Interviewer: How does a minibinder cover a patch of oily and aromatic side chains while satisfying the polar groups among them? The target is a STAS/SEC14 domain-containing protein from Sphingomonadales.

Target: MFTFIEDLPADVLGVEASGPITHEDYQKLIPRVDAMLGKGPIKALYIFNEGVTEFSPQAFWDDQVFTVRHWRDFSHLAIVSDVGWARLATRMFAPLFPAKLKLFRMDQLADAKAWIASAS

Starting binder: EEEEEEEEEEEEEEFERELRKLSDKEAFIVFNAAFSAFFLALEIYFKNPSKKSGKILKKMFRKFVDAARKVLKIIKKLLQ

Folding the sequences together gives this model.
Amino acid sequence: MFTFIEDLPADVLGVEASGPITHEDYQKLIPRVDAMLGKGPIKALYIFNEGVTEFSPQAFWDDQVFTVRHWRDFSHLAIVSDVGWARLATRMFAPLFPAKLKLFRMDQLADAKAWIASAS
Amino acid sequence: EEEEEEEEEEEEEEFERELRKLSDKEAFIVFNAAFSAFFLALEIYFKNPSKKSGKILKKMFRKFVDAARKVLKIIKKLLQ
């Protein structure tokens, strides 16, 4: 499930992922990204907590389509997580994305918000 | 060239070591990420074929294969 973080600057997309990730989650994410693209490159804050358990088969494909469509559309990505799979995934994607990727621990959430808000 | 290849092999060995530390559920999540990374690298290569984009594609394919092998071992265990 994606929960959107609303108390961020207008040019920052904030998402917290927990539990199973589904097609409905991507149906909510895509319109938000589309709306923000009209204003320029997107800054994003993604939180992956320990509760993320799986992607449904359709969410798996939604993720592939989203990634290929939007990989150039982000200027900065702040990833907040204490889990090992998130660190491994971030290291794997870093050379592919033009965006600046930065990883934070959960106890550094305030630092992540400050970094993404001031990023240019 | 030989130094660059050695660094790439060390990177892949580290990736394999990190894969072995993952739980079964985490392995499926990383497989999803590796699949995404491979297909993105393929898209980049087809749009702009070069030595650099080809090297990145090769790296991502190897990571995808490593992640896929771990997932296949989990599935094989479940089918027994």
């Amino acid at each position: 499930m994606f929960t959107f973080i609303e108390d961020l600057p207008a040019d920052v997309l904030g998402v917290e992922a927990s539990g199973p990730i589904t097609h409905e989650d991507y149906q909510k994410l895509i319109p938000r990204v589309d709306a923000m693209l009209g204003k320029g490159p997107i800054k994003a804050l993604y939180i992956f907590n320990e509760g993320v358990t799986e992607f449904s088969p359709q969410a798996f494909w939604d993720d592939q389509v989203f990634t290929v469509r939007h990989w150039r559309d982000f200027s900065h990505l702040a990833i907040v997580s204490d889990v090992g799979w998130a660190r491994l995934a971030t290291r794997m994607f870093a050379p592919l994305f033009p965006a600046k990727l930065k990883l934070f621990r959960m106890d550094q959430l305030a630092d992540a918000k400050a970094w993404i808000a001031s990023a240019s | 060239e030989e130094e660059e290849e050695e660094e790439e092999e060390e990177e892949e060995e580290e990736f394999e070591r990190e894969l072995r530390k993952l739980s079964d559920k985490e392995a499926f999540i990383v497989f999803n990420a590796a699949f995404s990374a491979f297909f993105l690298a393929l898209e980049i290569y087809f749009k702009n074929p070069s030595k650099k984009s080809g090297k990145i594609l090769k790296k991502m394919f190897r990571k995808f294969v490593d992640a896929a092998r771990k997932v296949l071992k989990i599935i094989k265990k479940l089918l027994q």

Designer: Mostly with its second helix, flanked by the first and third. All structures and binding effects here are computed predictions, not experimental results. Replaced residues are always the binder's, and the partners they touch are the target's.

Interviewer: What about leucine in place of both Ile29 and Phe39, on the second helix?

Designer: Ile29 touches Trp85, while Phe39 has no steady partner. The candidate comes out ahead in the prediction, and both replacements stay. Leu29 adds Thr53, Glu54 and Phe55, while Leu39 only grazes Gln64. Leucine's shape may suit that target loop, though neither replacement is tested alone.

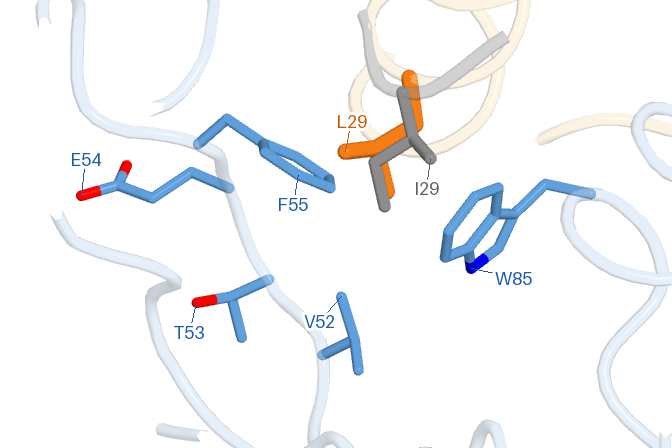
Leucine (orange) in place of Ile29 (gray), with target residues Val52 to Phe55 and Trp85 (blue). Throughout, dashed lines are the polar contacts of just the one model drawn; the description keeps to bonds found in a majority of the models.

Interviewer: And tryptophan in place of Phe15, on the first helix, with tyrosine in place of Leu22, in the following loop?

Designer: Phe15 meets Leu88 and Met92, and Leu22 meets Trp85. Predicted affinity falls sharply against the best design so far. Trp15 keeps the same partners and Tyr22 hydrogen-bonds to the Gly84 backbone, but binder Glu26 loses Trp85. The larger rings may crowd this edge.

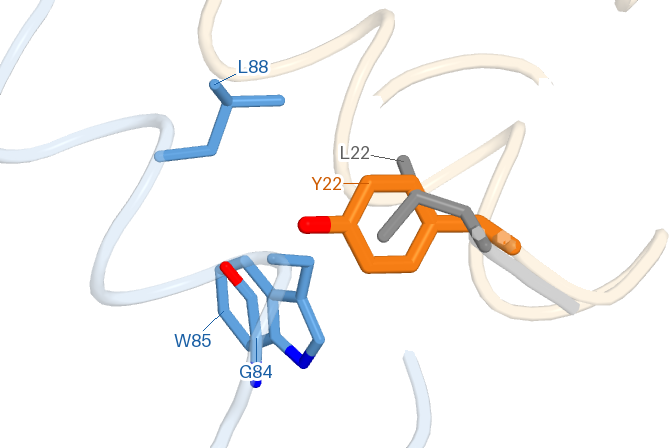
Tyrosine in place of Leu22, with target Gly84, Trp85 and Leu88.

Interviewer: Isoleucine in place of Phe15, with glycine in place of Ser36?

Designer: Ser36, midway along the second helix, hydrogen-bonds to Gln64 and touches Phe93. The pair is predicted to be harmful. Ile15 adds Arg91, but Gly36 gives up both interactions, and glycine may also loosen the helix.

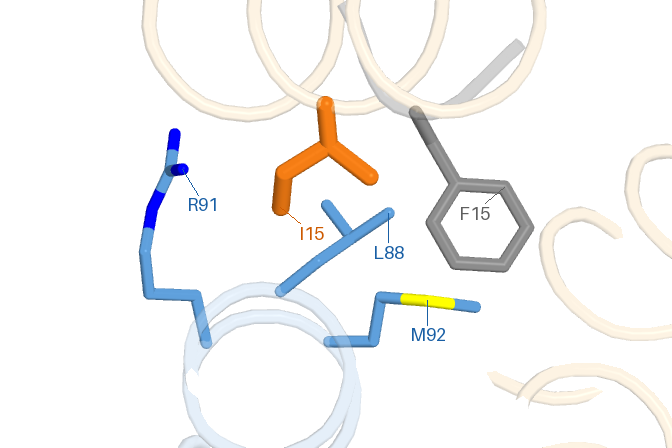
Isoleucine in place of Phe15, with target Leu88, Arg91 and Met92.

Interviewer: What of phenylalanine in place of Val30 and, on the third helix, tyrosine in place of Met60?

Designer: Val30 rests on Trp85 and Leu88, and Met60 on Met92 and Leu96. This is predicted to stabilize the complex and becomes the best design so far. Phe30 covers Leu88, Ala89 and Met92, while Tyr60 adds a hydrogen bond to the Met92 backbone. Binder Glu26 now bonds to the backbone of Gly84 and Trp85. Fuller packing and satisfied backbone groups plausibly both contribute.

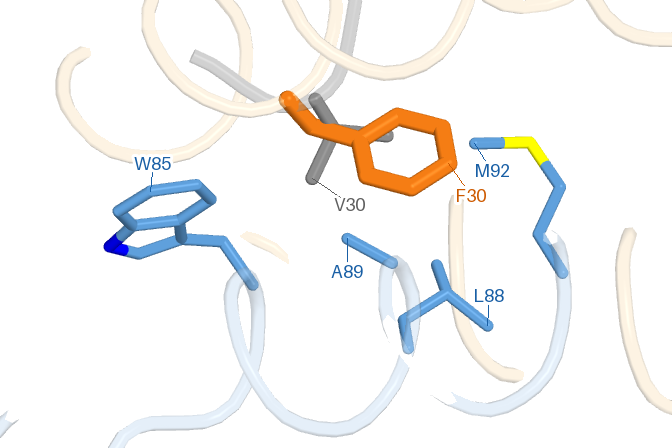
Phenylalanine in place of Val30, with target Trp85, Leu88, Ala89 and Met92.

Interviewer: Isoleucine in place of Phe15, with glutamine in place of Glu26?

Designer: Phe15 now touches only Leu88, and Glu26 makes those backbone bonds. Predicted affinity falls steeply. Ile15 adds Arg91, while Gln26 stays against Trp85 without the bonds. Losing them may matter, as may losing the ring at 15.

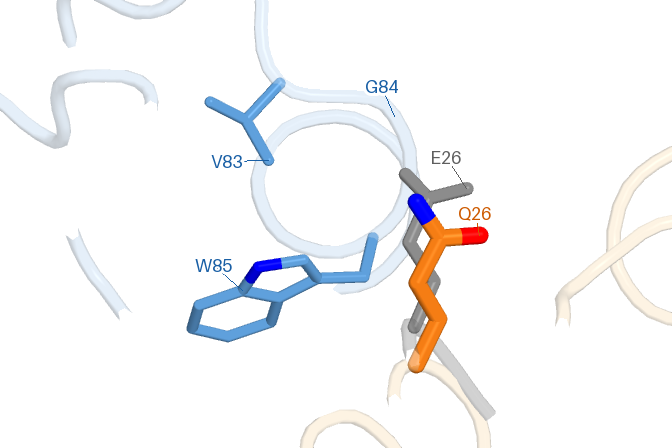
Glutamine in place of Glu26, with target Val83, Gly84 and Trp85.

Interviewer: Lysine in place of Glu26, with tyrosine in place of Leu40?

Designer: Glu26 holds the target backbone, and Leu40 sits among Trp71, Leu96 and Phe97. The candidate comes out far behind in the prediction. Its placement is too uncertain to read contacts, though lysine's side chain cannot accept hydrogen bonds as glutamate's does.

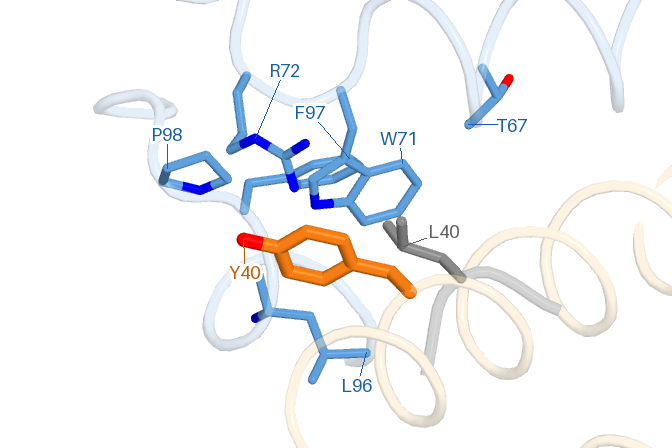
Tyrosine in place of Leu40, with target Trp71, Leu96 and Phe97.

Interviewer: How about tyrosine in place of Ala33 and valine in place of Ala37?

Designer: Ala33 just brushes Ala89, Met92 and Phe93, and Ala37 lies against the latter two. This is predicted to destabilize the complex greatly. Tyr33 reaches Phe55, Trp85 and Phe93, but Val37 lacks the Met92 contact and binder Glu26 loses its bonds. Extra bulk probably shifts the helix.

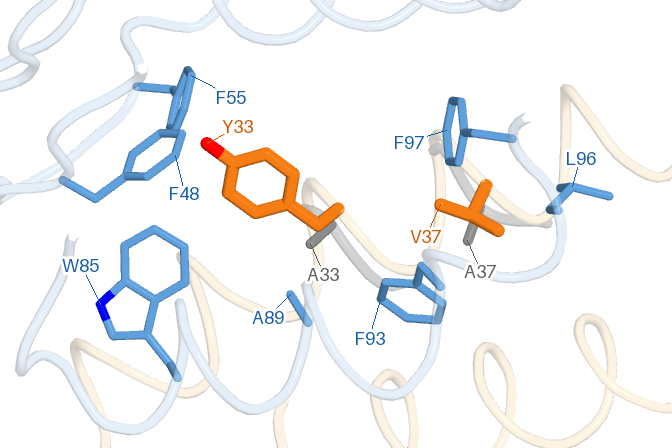
Tyrosine and valine in place of Ala33 and Ala37, with target Phe55, Trp85 and Phe93.

Interviewer: Methionine in place of Ala33, with lysine in place of Ile44?

Designer: Ala33 makes only glancing contact, and Ile44 leans on Trp71. Predicted affinity falls. Yet Met33 meets Phe55, Trp85, Ala89 and Phe93, and Lys44 adds a bond to the Leu96 backbone. These gains don't explain the decline.

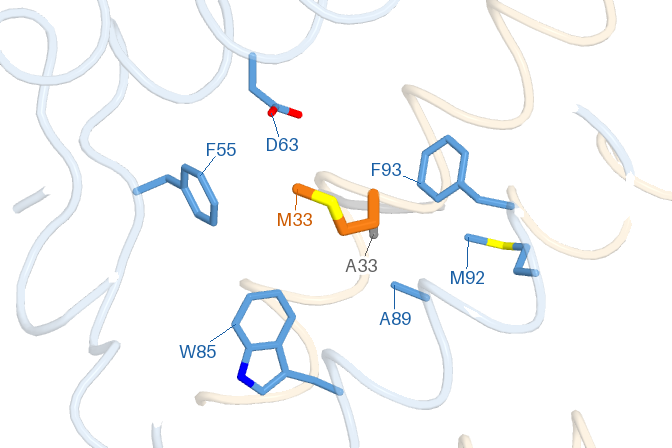
Methionine in place of Ala33, with target Phe55, Trp85, Ala89 and Phe93.

Interviewer: Suppose lysine in place of Ile44 comes with asparagine in place of Leu39.

Designer: Ile44 touches Trp71, and Leu39 now rests on Gln64. The pair is predicted to be harmless, but brings no clear gain and isn't kept. Lys44 again bonds to Leu96, while Asn39 skims Gln64 and Val68. That suggests methionine is the previous candidate's problem.

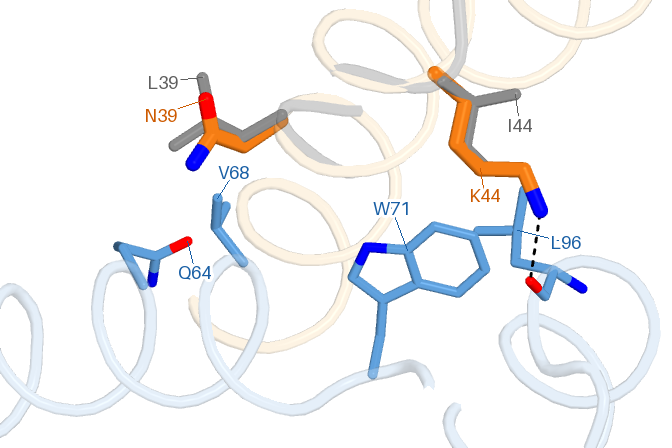
Lysine and asparagine in place of Ile44 and Leu39, with target Gln64, Val68, Trp71 and Leu96.

Interviewer: Lysine in place of Phe15, with leucine in place of Lys63?

Designer: From the flanking helices, Phe15 touches Leu88 and Lys63 touches Met92. This is predicted to be very harmful. Lys15 moves to Met92, and Leu63 adds Phe93. Trading a ring for a charge beside oily residues may be costly.

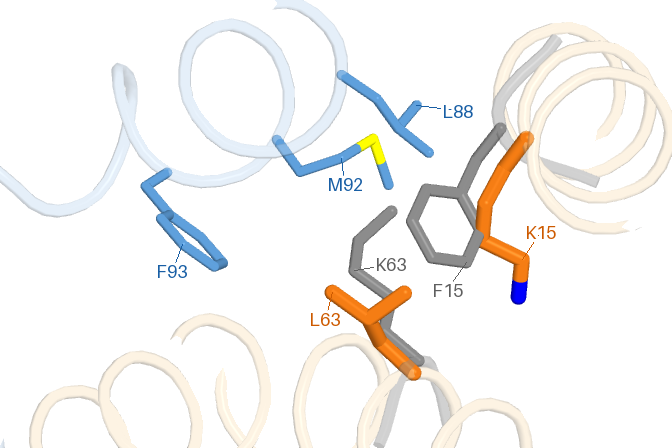
Lysine and leucine in place of Phe15 and Lys63, with target Leu88, Met92 and Phe93.

Interviewer: And glycine in place of Asn32, with lysine in place of Glu43?

Designer: Asn32 lies against the target's Phe55 and Phe60, and Glu43 against Val68. Predicted affinity falls a long way. Lys43 bonds to the Val68 backbone, but Gly32 hardly reaches Phe60, and binder Leu29 loses Val52 and Phe55. Packing at that loop seems to unravel.

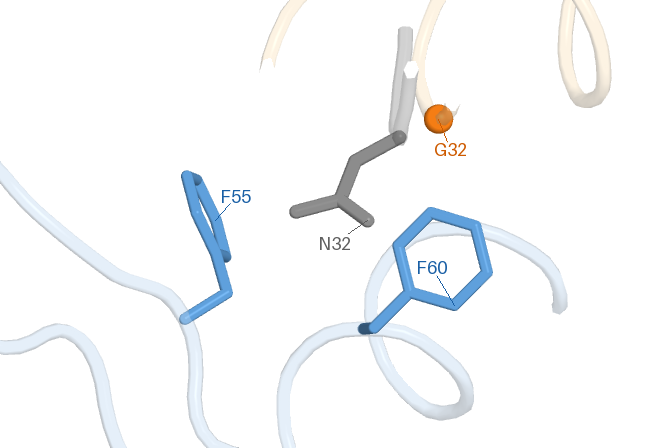
Glycine in place of Asn32, with target Phe55 and Phe60.

Interviewer: Tryptophan in place of Asn32, with tyrosine in place of Glu18?

Designer: Asn32 has those two phenylalanines, and Glu18, on the first helix, has Leu88. The prediction puts this far behind. Tyr18 adds Arg91, but Trp32 keeps only Phe60, and binder Glu26 loses its bonds. Tryptophan may be too large here.

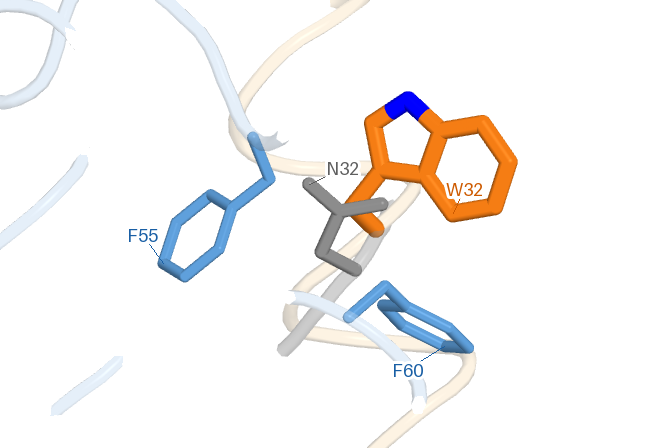
Tryptophan in place of Asn32, with target Phe55 and Phe60.

Interviewer: What about glycine in place of Ala33 and leucine in place of Ala34?

Designer: Ala33 grazes the helix bearing Met92, which Ala34 touches. The pair is predicted to destabilize the complex severely. Gly33 only brushes Phe93, and Leu34 holds Met92 while binder Phe30 loses it. Leucine may displace that ring, and glycine may weaken the helix.

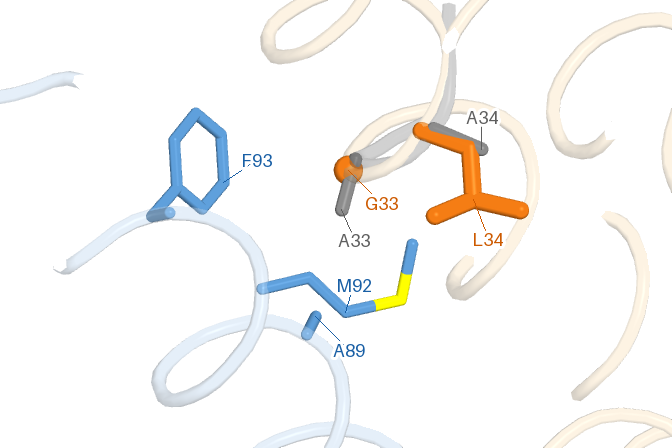
Glycine and leucine in place of Ala33 and Ala34, with target Ala89, Met92 and Phe93.

Interviewer: Leucine in place of Ala34, with threonine in place of Leu40?

Designer: Ala34 touches Met92, and Leu40 touches Trp71, Leu96 and Phe97. This is predicted to be harmful. Both positions keep their partners, but binder Phe30 loses Met92 and Glu26 its bonds. Both Leu34 candidates share those losses, which suggests crowding.

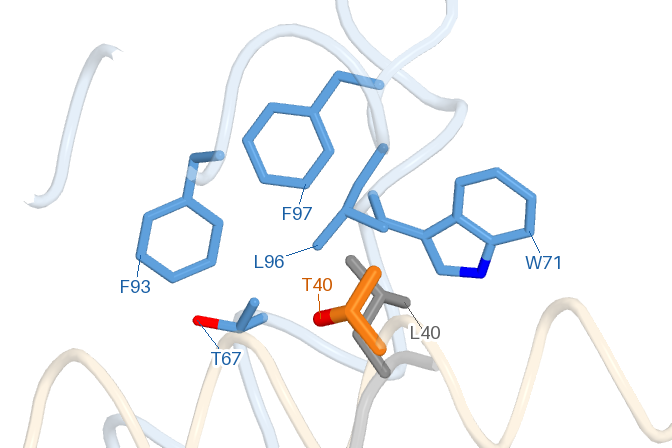
Threonine in place of Leu40, with target Trp71, Leu96 and Phe97.

Interviewer: Lysine in place of Ala34, with isoleucine in place of Ala37?

Designer: Both alanines face Met92, and Ala37 also meets Phe93. Predicted affinity falls heavily. No reliable arrangement emerges, so a lack of room is only a guess.

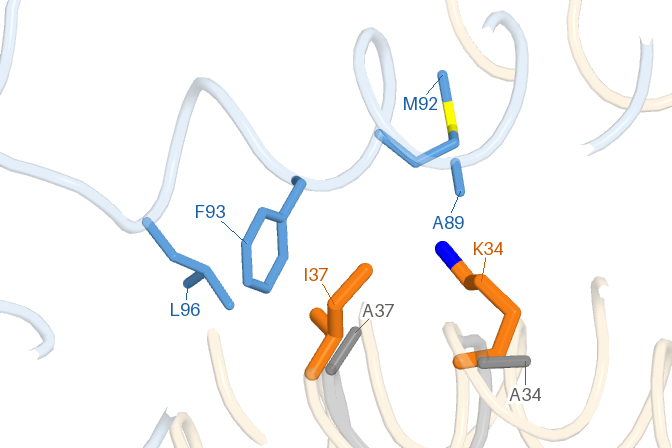
Lysine and isoleucine in place of Ala34 and Ala37, with target Ala89, Met92, Phe93 and Leu96.

Interviewer: And valine in place of Ala37, with tyrosine in place of Leu40?

Designer: Ala37 sits on Met92 and Phe93, and Leu40 in the Trp71 cluster. The candidate comes out behind in the prediction. Val37 trades Met92 for Trp71, and Tyr40 hydrogen-bonds to Arg72 but misses Phe97. The new bond apparently cannot repay the disturbed packing.

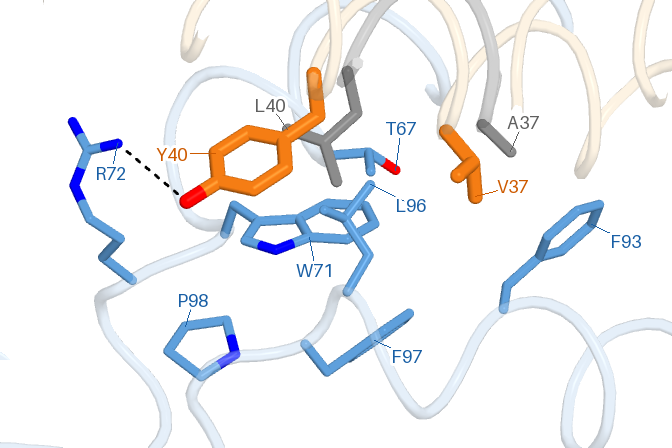
Valine and tyrosine in place of Ala37 and Leu40, with target Trp71, Arg72, Phe93 and Phe97.

Interviewer: Isoleucine in place of Phe30, with tyrosine in place of Ala33?

Designer: Phe30 spans Leu88, Ala89 and Met92, beside the lightly engaged Ala33. This is predicted to destabilize the complex. Ile30 misses Met92, Tyr33 reaches Phe55 and Trp85, and binder Glu26 loses its bonds, perhaps because the helix shifts again.

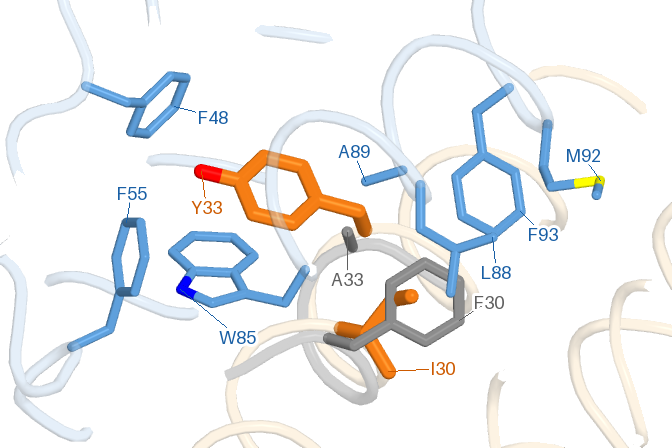
Isoleucine and tyrosine in place of Phe30 and Ala33, with target Phe55, Trp85, Leu88 and Met92.

Interviewer: Glutamine in place of Glu26, with valine in place of Ala33?

Designer: Glu26 bonds to Gly84 and Trp85, while Ala33 skims Ala89, Met92 and Phe93. Predicted affinity falls sharply. Val33 presses on Ala89 and Phe93, and Gln26 lacks the bonds. Branched valine may prevent close seating.

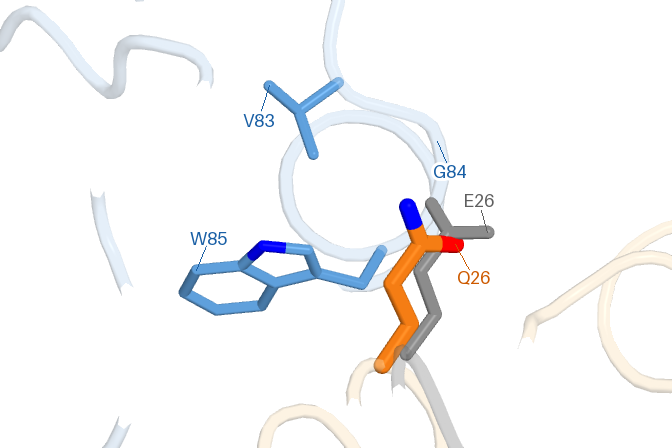
Glutamine in place of Glu26, beside target Val83, Gly84 and Trp85.

Interviewer: What if glutamine in place of Glu26 comes with isoleucine in place of Glu12?

Designer: Unlike Glu26, Glu12 on the first helix has no steady partner. Predicted affinity is essentially unchanged, and neither replacement is kept. Ile12 finds no partner either, while Gln26 retains both backbone bonds. So the charge seems dispensable, and glutamine's earlier losses probably involve the accompanying replacements.

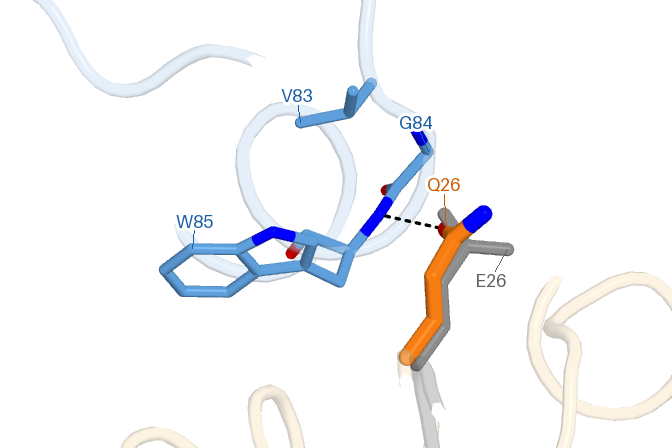
Glutamine in place of Glu26, near target Val83, Gly84 and Trp85.

Interviewer: Which design is best overall?

Designer: The one carrying Leu29, Phe30, Leu39 and Tyr60. It comes out far ahead of the start in the prediction, with a confidently modelled interface.

Final binder: EEEEEEEEEEEEEEFERELRKLSDKEAFLFFNAAFSAFLLALEIYFKNPSKKSGKILKKYFRKFVDAARKVLKIIKKLLQ

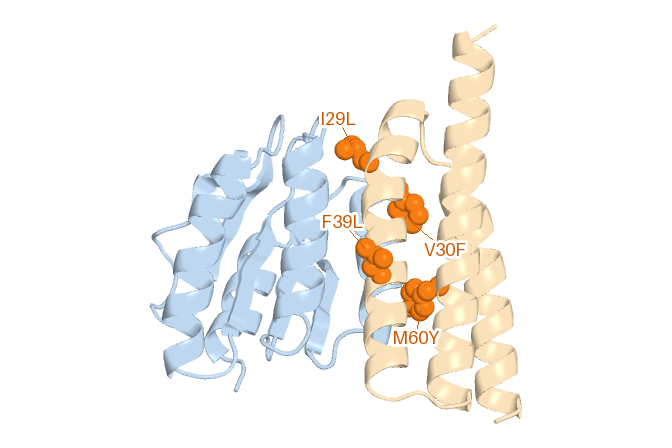
The final complex, with the target pale blue, the binder pale orange and the changed side chains as orange spheres.

Interviewer: So what does this target want from a binder?

Designer: The predictions favor a closely seated helix with leucine at 29 against the target's Phe55 loop, phenylalanine at 30 over Leu88 and Met92, and leucine at 40 among Trp71, Leu96 and Phe97. On the flanks, they favor the binder's Phe15 and Tyr60. They also favor a hydrogen-bond acceptor at 26 for the Gly84 and Trp85 backbone, asparagine at 32, and serine at 36 for Gln64. Binder positions 12, 39 and 44 look more tolerant, though paired replacements make each assignment an inference.

Alanine is favored at 33, 34 and 37. The things to avoid appear to be bulk at those positions, glycine within the helix, and extra contacts that cost the binder its hold on the target backbone.